# Changing a nanobody against an HTH arsR-type domain-containing protein

The target, an HTH arsR-type domain-containing protein: MNDDAVFRALADASRRLLLDRLHQHNGQTLVQLCDGLDMTRQAVAKHLAQLEQANLISTQRQGREKRHFLNPVPINEIAERWIGKFERPRLTALSDLKQELERPEGDATR

The starting nanobody (both chains numbered sequentially): QWQLVESGGGLVQAGGSLRLSCTASGRTFSEIMAGWYRQTAGNEREWVAFIILGTLTRYADSVKGRFTISRDNAKNTVYLQMNSLKPEDTAVYYCARLVVDPETGEAYGYWGQGTPVTVSS

Here is the predicted structure of the unmutated complex.
Amino acid sequence: MNDDAVFRALADASRRLLLDRLHQHNGQTLVQLCDGLDMTRQAVAKHLAQLEQANLISTQRQGREKRHFLNPVPINEIAERWIGKFERPRLTALSDLKQELERPEGDATR
Amino acid sequence: QWQLVESGGGLVQAGGSLRLSCTASGRTFSEIMAGWYRQTAGNEREWVAFIILGTLTRYADSVKGRFTISRDNAKNTVYLQMNSLKPEDTAVYYCARLVVDPETGEAYGYWGQGTPVTVSS
């Protein structure tokens, strides 16, 4: 799975808000997802399309309605890899020093 | 550069509670997940808890039911509420954050300098 596409999709605050709403109440229509948002339906539909393209949501048609569902798989895969960096390191003086020397600027880890 | 400020540690008796805080400041990044790992005297690291997208939580089995992770988006702060503490919870606790630069789409991991927690029997 290409993490770059998932990260780009998650970079926008509106798209993250939509994912949070689907986590709380899965299976919503566009109209339901727009309720209470300061966004046009056209803008929300564009964000949902981008989330679907990144495999962060799936959709199901029921009659004339399109319902949107959170797909946690790509997020869980990223989480497992990131957490795995912390679960198994054998920390020695040499190992810790190598990690510090190979890190990018600041405290970032990539 | 993004900076993390950790607080809330210290010495507490078994059965007690502590609340750890981790506040991010600096550039505006989009946060994907945040959490805590801990390192014991034997240099073993283990993850403790993390929160994804502000709502999805996961906990290590050793802390389930005792620890709660939460996030205050307005303050860019992640909290770890630690209840019913045991001597085996003694460790240095590190806040860890995974973020995305909204302009480039690049992801970065950050962690703090650590917060010592000592649970006396």
């Amino acid at each position: 799975m290409n993490d770059d596409a998932v990260f780009r999709a998650l970079a926008d605050a509106s798209r993250r808000l939509l994912l949070d709403r689907l986590h709380q109440h899965n299976g919503q229509t566009l109209v339901q997802l727009c309720d209470g948002l300061d966004m046009t339906r056209q803008a929300v539909a564009k964000h949902l399309a981008q989330l679907e393209q990144a495999n962060l949501i799936s959709t199901q048609r029921q009659g004339r309605e399109k319902r949107h569902f959170l797909n946690p798989v790509p997020i869980n895969e990223i989480a497992e890899r990131w957490i795995g960096k912390f679960e198994r390191p054998r920390l020695t003086a040499l190992s810790d020093l190598k990690q510090e020397l190979e890190r990018p600027e600041g405290d970032a880890t990539r | 550069q993004w900076q993390l400020v950790e607080s809330g540690g210290g010495l507490v008796q078994a059965g007690g509670s502590l609340r750890l805080s981790c506040t991010a400041s600096g550039r505006t990044f989009s946060e994907i997940m945040a959490g805590w790992y801990r390192q014991t005297a034997g240099n073993e690291r283990e993850w403790v808890a993390f929160i994804i997208l502000g709502t999805l939580t996961r906990y290590a089995d050793s802390v389930k039911g005792r620890f709660t992770i939460s996030r205050d988006n307005a303050k860019n702060t992640v909290y770890l509420q630690m209840n019913s503490l045991k001597p085996e919870d003694t460790a240095v606790y590190y806040c860890a954050r995974l973020v995305v630069d909204p302009e480039t789409g690049e992801a970065y991991g950050y962690w703090g300098q650590g917060t010592p927690v000592t649970v006396s029997s």

Every structure and outcome here was predicted by computer, and none was measured in a lab.

## L53R/Y110F

The binder's Leu53, in CDR2, lay against target Leu10, Arg16 and Ile75, while Tyr110 in CDR3 had no lasting contact. The variant was predicted to bind more weakly than the starting design and could not be placed reliably. Arginine may have been repelled by target Arg16, although the two changes were not separated.

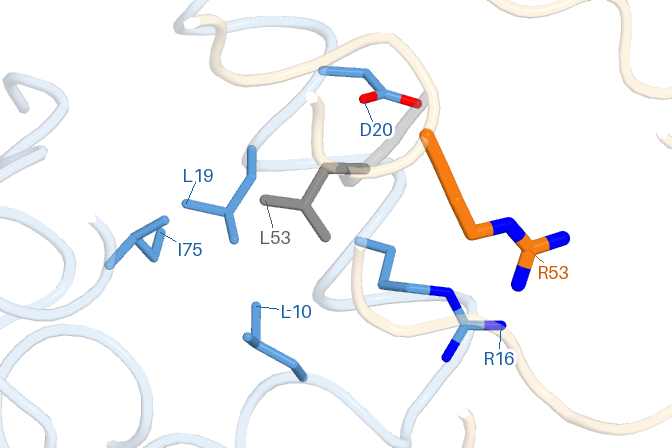
L53R near target Leu10, Arg16 and Ile75, with the old side chain gray, the new one orange and target residues blue. These views use one predicted model apiece and draw its polar contacts as dashes; only those that persist from model to model count as bonds in the text.

## A107Y/Y110R

In CDR3, Ala107 touched target Phe7, and Tyr110 had no steady partner. Predicted affinity fell. With no trustworthy binding position to inspect, crowding of target Phe7 by the larger tyrosine remained only a guess.

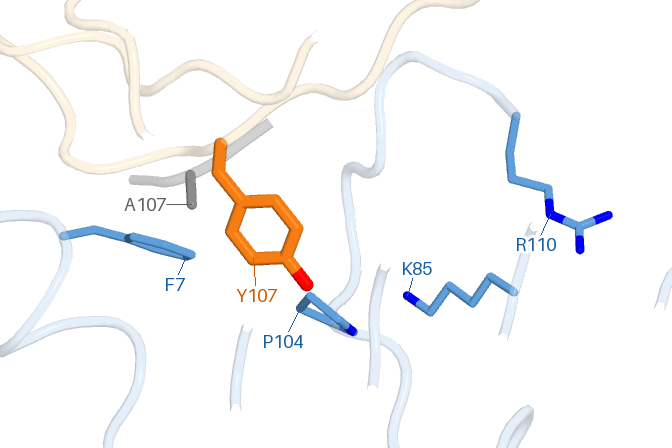
A107Y, with target residues including Phe7 and Lys85.

## E31W/M33V

In CDR1, Glu31 grazed target Arg16, and Met33 rested on target Ile78, Ala79 and Trp82. Predicted affinity was about unchanged, so the starting design remained the running best. Tryptophan also only grazed Arg16, while the shorter valine kept Ala79 and Trp82. The binder shifted, losing a hydrogen bond to target Glu87 but gaining packing elsewhere, which may have compensated.

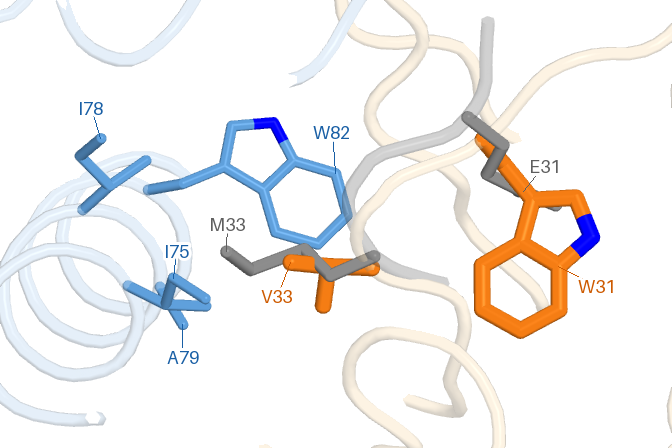
E31W/M33V, with target Ile75, Ile78, Ala79 and Trp82.

## L56M

Leu56 in CDR2 leaned on target His23. With methionine there, the nanobody was predicted to bind much more tightly and became the running best. Met56 still met His23, but the binder moved: its Gly54 backbone gained a hydrogen bond to target Asp20, and its Leu53 left target Leu10. The flexible, unbranched side chain probably let CDR2 settle better against this helix.

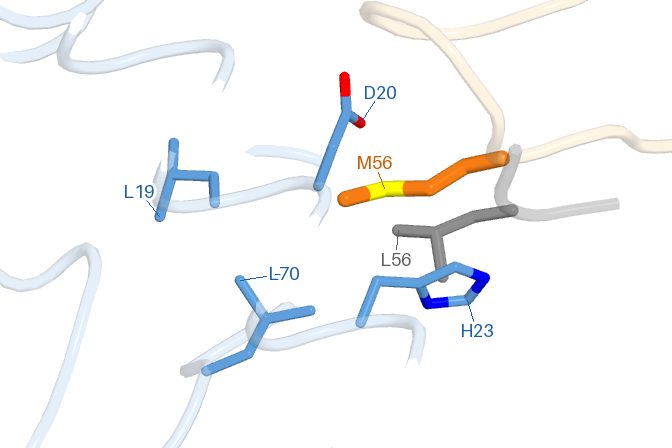
L56M, with target Leu19, Asp20, His23 and Leu70.

## I32W/M56T

The binder's Ile32 touched target Leu10, and its Met56 touched target His23. Predicted affinity fell sharply, and no dependable complex emerged. Tryptophan may have been too bulky, or threonine too short and polar, but neither was tested alone.

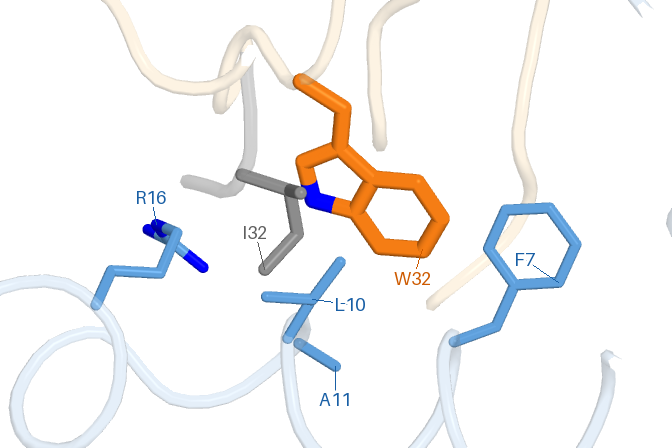
I32W, with target Phe7, Leu10, Ala11 and Arg16.

## E31D/M56P

The binder's Glu31 barely reached target Arg16, whereas its Met56 sat against target His23. This variant was predicted to bind far more weakly. Neither new residue held a contact, and the binder shifted, pulling its Ser30 off target Ala11. Proline restricts the backbone and lacks methionine's reach, making it the likelier cause.

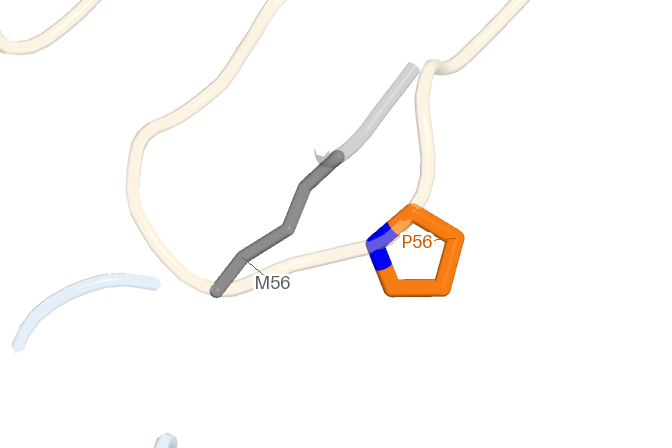
M56P, with the old binder laid onto the new pose and no target residue near enough to draw.

## S30A/G109D

Ser30 in CDR1 hydrogen-bonded to target Arg16 and the backbone of target Ala11, while Gly109 in CDR3 scarcely met target Trp82. Predicted affinity rose, and both changes entered the running best. Ala30 gave up the hydrogen bonds but stayed against Ala11, and Asp109 both touched and hydrogen-bonded to Trp82. The binder's Leu53 also regained target Leu10. A carboxylate can accept a hydrogen bond from tryptophan's ring NH, which plausibly contributed.

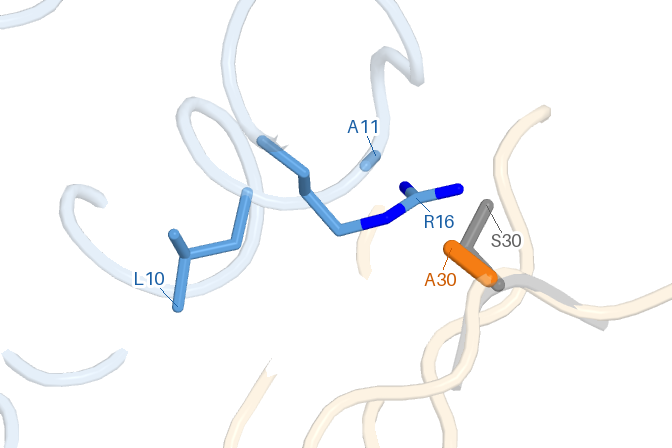
S30A, with target Leu10, Ala11 and Arg16.

## M33W/A96N

The binder's Met33 now contacted target Ala79, Trp82 and Ile83, and Ala96 in CDR3 also met Trp82. The pair brought a large fall in predicted affinity. Trp33 lay on target Ile78, Ala79 and Trp82, and Asn96 hydrogen-bonded to Trp82. However, the binder's Tyr37 lost target Ile83, and its Thr55 lost packing against target Asp20 and Gln24. Extra bulk here may have disturbed the fit elsewhere.

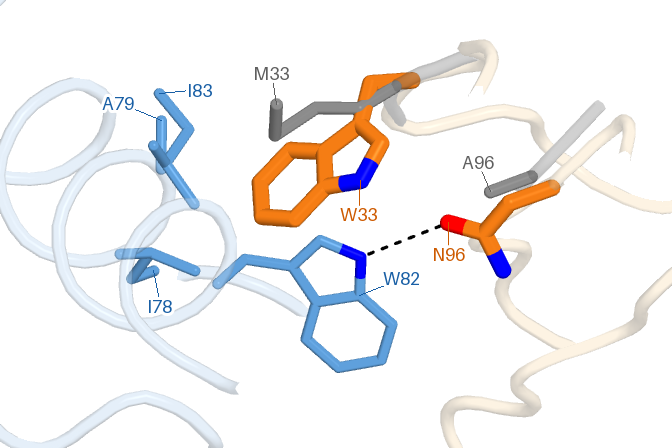
M33W/A96N, with target Ile78, Ala79, Trp82 and Ile83.

## D109W

The binder's Asp109 rested against target Trp82 and hydrogen-bonded to it. The tryptophan variant was predicted to bind more weakly. It kept the packing without the bond, and the binder moved so that its Met33 and Ala96 left Trp82. This single change suggested that a small polar group suited the position better than a large ring.

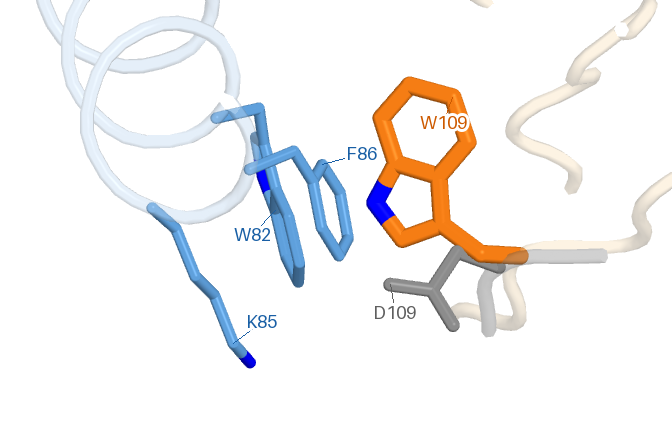
D109W, with target Trp82, Lys85 and Phe86.

## I52V/L98Y

Ile52 in CDR2 touched target Ile75, and Leu98 in CDR3 touched target Trp82. Predicted affinity fell steeply. Yet Val52 kept Ile75, and Tyr98 reached target Phe7 and Ile78 as well as Trp82. Although the binder's Tyr37 lost target Ile83, the contacts did not explain so large a drop.

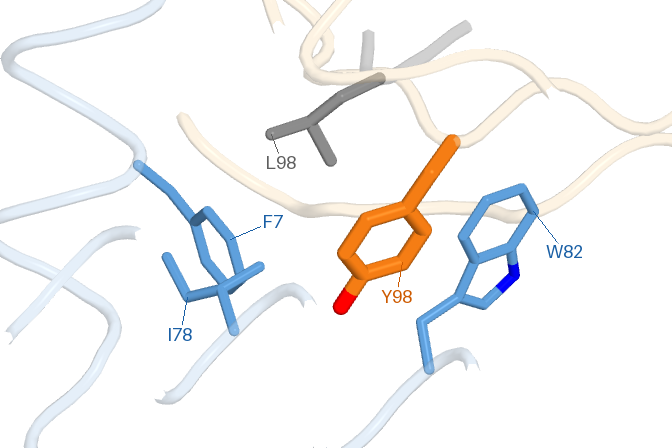
L98Y, with target Phe7, Ile78 and Trp82.

## I32L/G105Q

The binder's Ile32 lay on target Leu10, while Gly105 in CDR3 skimmed target Phe7 and Arg8. Weaker binding was predicted. Leu32 added Phe7 and Gln105 settled against Arg8, but CDR2 lost hydrogen bonds from Gly54 to target Asp20 and from Thr55 to target His23. Those bonds may have been worth more than the new packing.

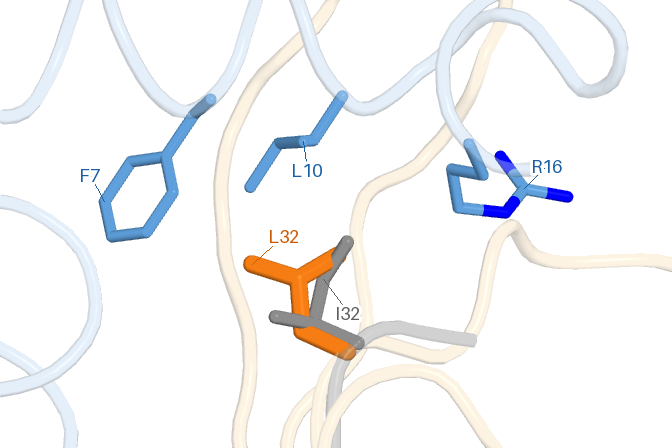
I32L, with target Phe7, Leu10 and Arg16.

## M33L/G54T

The binder's Met33 spanned target Ala79, Trp82 and Ile83, and its Gly54 backbone bonded to target Asp20. Together the changes lowered predicted affinity. Thr54 added a side-chain hydrogen bond to Asp20, but Leu33 did not reach Ile83, and the binder's Tyr37, Leu53 and Thr55 each lost some packing. The added bond apparently did not offset the looser fit.

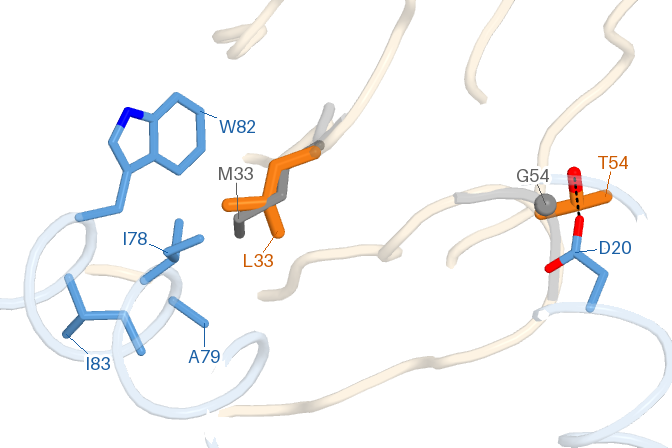
M33L/G54T, with target Asp20, Ala79, Trp82 and Ile83.

## A30S/E31D

In CDR1, Ala30 touched target Ala11, and Glu31 brushed target Arg16. Predicted affinity held about level, and the running best stood. Ser30 recovered its hydrogen bonds to Ala11 and Arg16, while Asp31 stayed marginal. Those bonds seemed to add little, perhaps because water could satisfy the same groups. This hinted that G109D had supplied the gain in S30A/G109D.

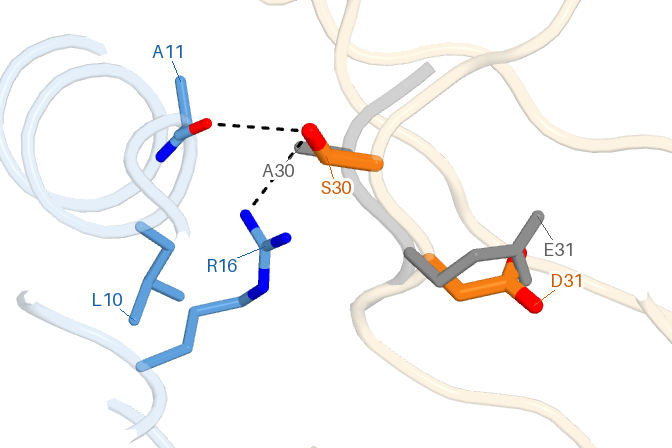
A30S/E31D, with target Leu10, Ala11 and Arg16.

## G54I/R97S

The binder's Gly54 held target Asp20 through its backbone, and Arg97 in CDR3 hardly touched target Trp82. The variant was predicted to bind about as tightly and was not kept. Ile54 traded the hydrogen bond for packing against Asp20, and the binder's Thr55 lost its bond to target His23. A new bond from framework Arg45 to the backbone of target Phe86 may have balanced the losses.

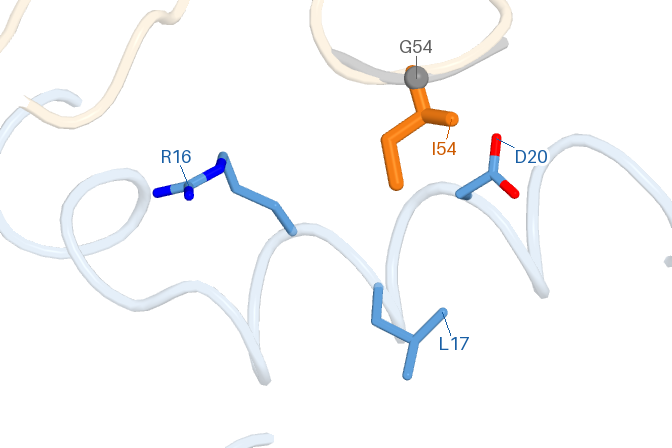
G54I, with target Arg16, Leu17 and Asp20.

## L53A/M56H

In CDR2, Leu53 covered target Leu10, Arg16 and Leu19, and Met56 lay among target His23, Leu70 and Ile75. Much weaker binding was predicted. His56 kept those partners and added a hydrogen bond to His23, but Ala53 barely reached the target, and the binder's Gly54 and Thr55 lost hydrogen bonds. Removing leucine's nonpolar bulk may have loosened the loop, though histidine could also have contributed.

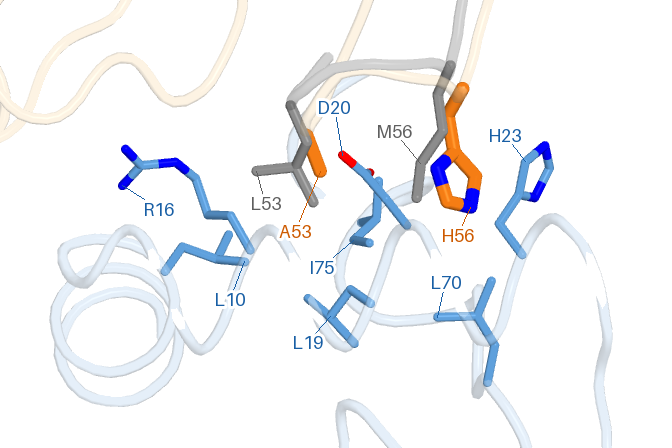
L53A/M56H, with target Leu10, Arg16, Leu19, His23, Leu70 and Ile75.

## A96I

The binder's Ala96 sat against target Trp82. Isoleucine left predicted affinity essentially the same and was not carried forward. It met target Phe86 instead, and framework Arg45 bonded to that residue's backbone. Exchanging one aromatic neighbor for another appeared to be an even trade.

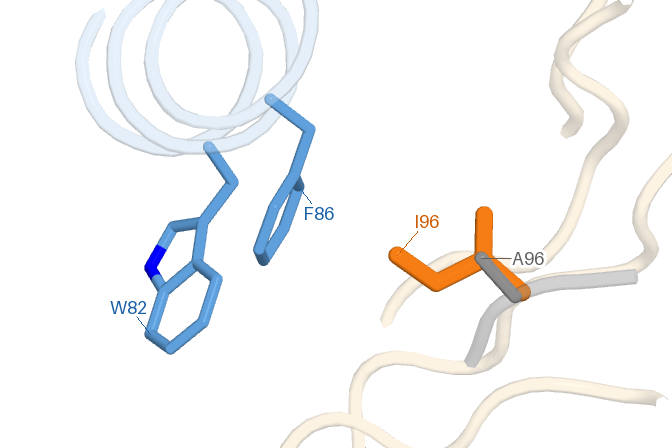
A96I, with target Trp82 and Phe86.

## E31D/G54S

The binder's Glu31 lay at the fringe of target Arg16, and its Gly54 backbone bonded to target Asp20. This variant was predicted to bind more tightly and became the running best. Both new residues repeated the old contacts, while the binder's Met33 gained target Ile78 and its Tyr37 and Leu53 lost some packing. The contacts offered no clear explanation. Since E31D had brought no gain alongside A30S, serine may have helped, perhaps by steadying CDR2.

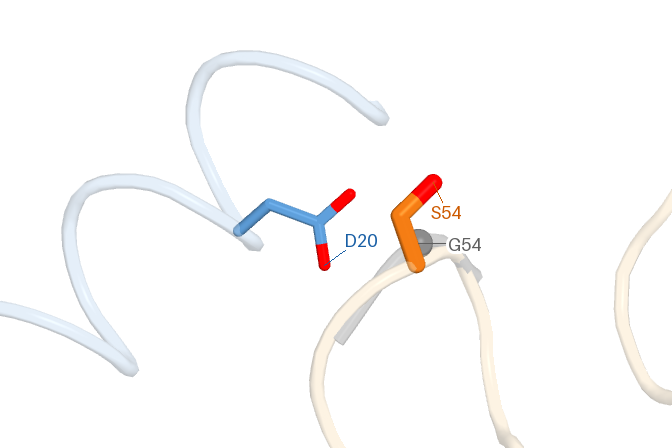
G54S, with target Asp20.

## A30D/M56E

The binder's Ala30 touched target Ala11, and its Met56 nestled against target His23, Leu70 and Ile75. Predicted affinity fell far below that of the running best. Asp30 formed a salt bridge with target Arg16, but Glu56 only grazed target His23 and Asn76, and hydrogen bonds to target Asp20 and Glu87 were lost. A charged group probably suited methionine's largely nonpolar site poorly.

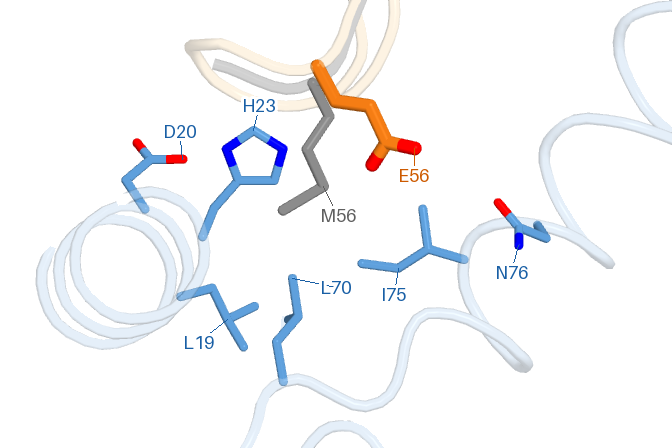
M56E, with target His23, Leu70, Ile75 and Asn76.

## S30A/E31D/G54S/L56M/G109D

The best design overall carried these changes and was predicted to bind much more tightly than the start, with a confidently modelled interface.

Its sequence: QWQLVESGGGLVQAGGSLRLSCTASGRTFADIMAGWYRQTAGNEREWVAFIILSTMTRYADSVKGRFTISRDNAKNTVYLQMNSLKPEDTAVYYCARLVVDPETGEAYDYWGQGTPVTVSS

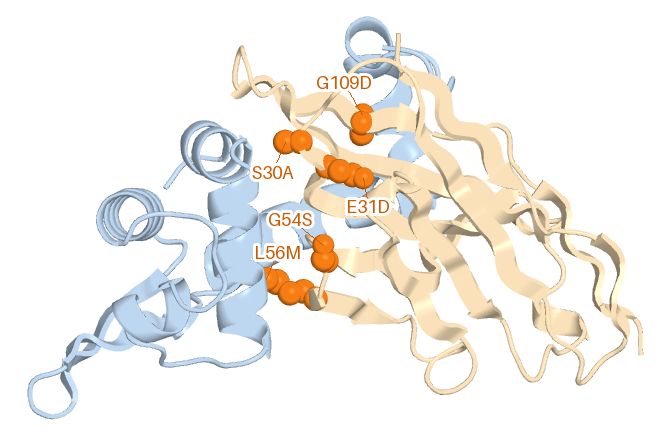
The final complex, with the target pale blue, the binder pale orange and side chains that differ from the start as orange spheres.

The predictions favored a broad nonpolar surface against the target's helices. The binder's Met33, Tyr37, Trp47, Phe50, Ala96, Leu98 and Trp111 covered the target face from Ile78 to Glu87, while its Ala30, Ile32, Val100 and Ala107 covered target Phe7, Leu10 and Ala11.

The clearest preference was for flexible methionine at binder position 56, against target His23, Leu70 and Ile75. Beside it, the favored loop had nonpolar Leu53 and small polar Ser54 and Thr55, making hydrogen bonds to target Asp20 and His23. At binder position 109, aspartate was preferred to tryptophan, and in the final model it formed a salt bridge with target Lys85. Binder positions 30 and 31 seemed more forgiving.

The predictions disfavored every variant that replaced the binder's Met56, Leu53 or Ile32, or put a large ring at 33, 98 or 107, although each also carried a second change. Added contacts often came with lower predicted affinity when packing or hydrogen bonds were lost elsewhere.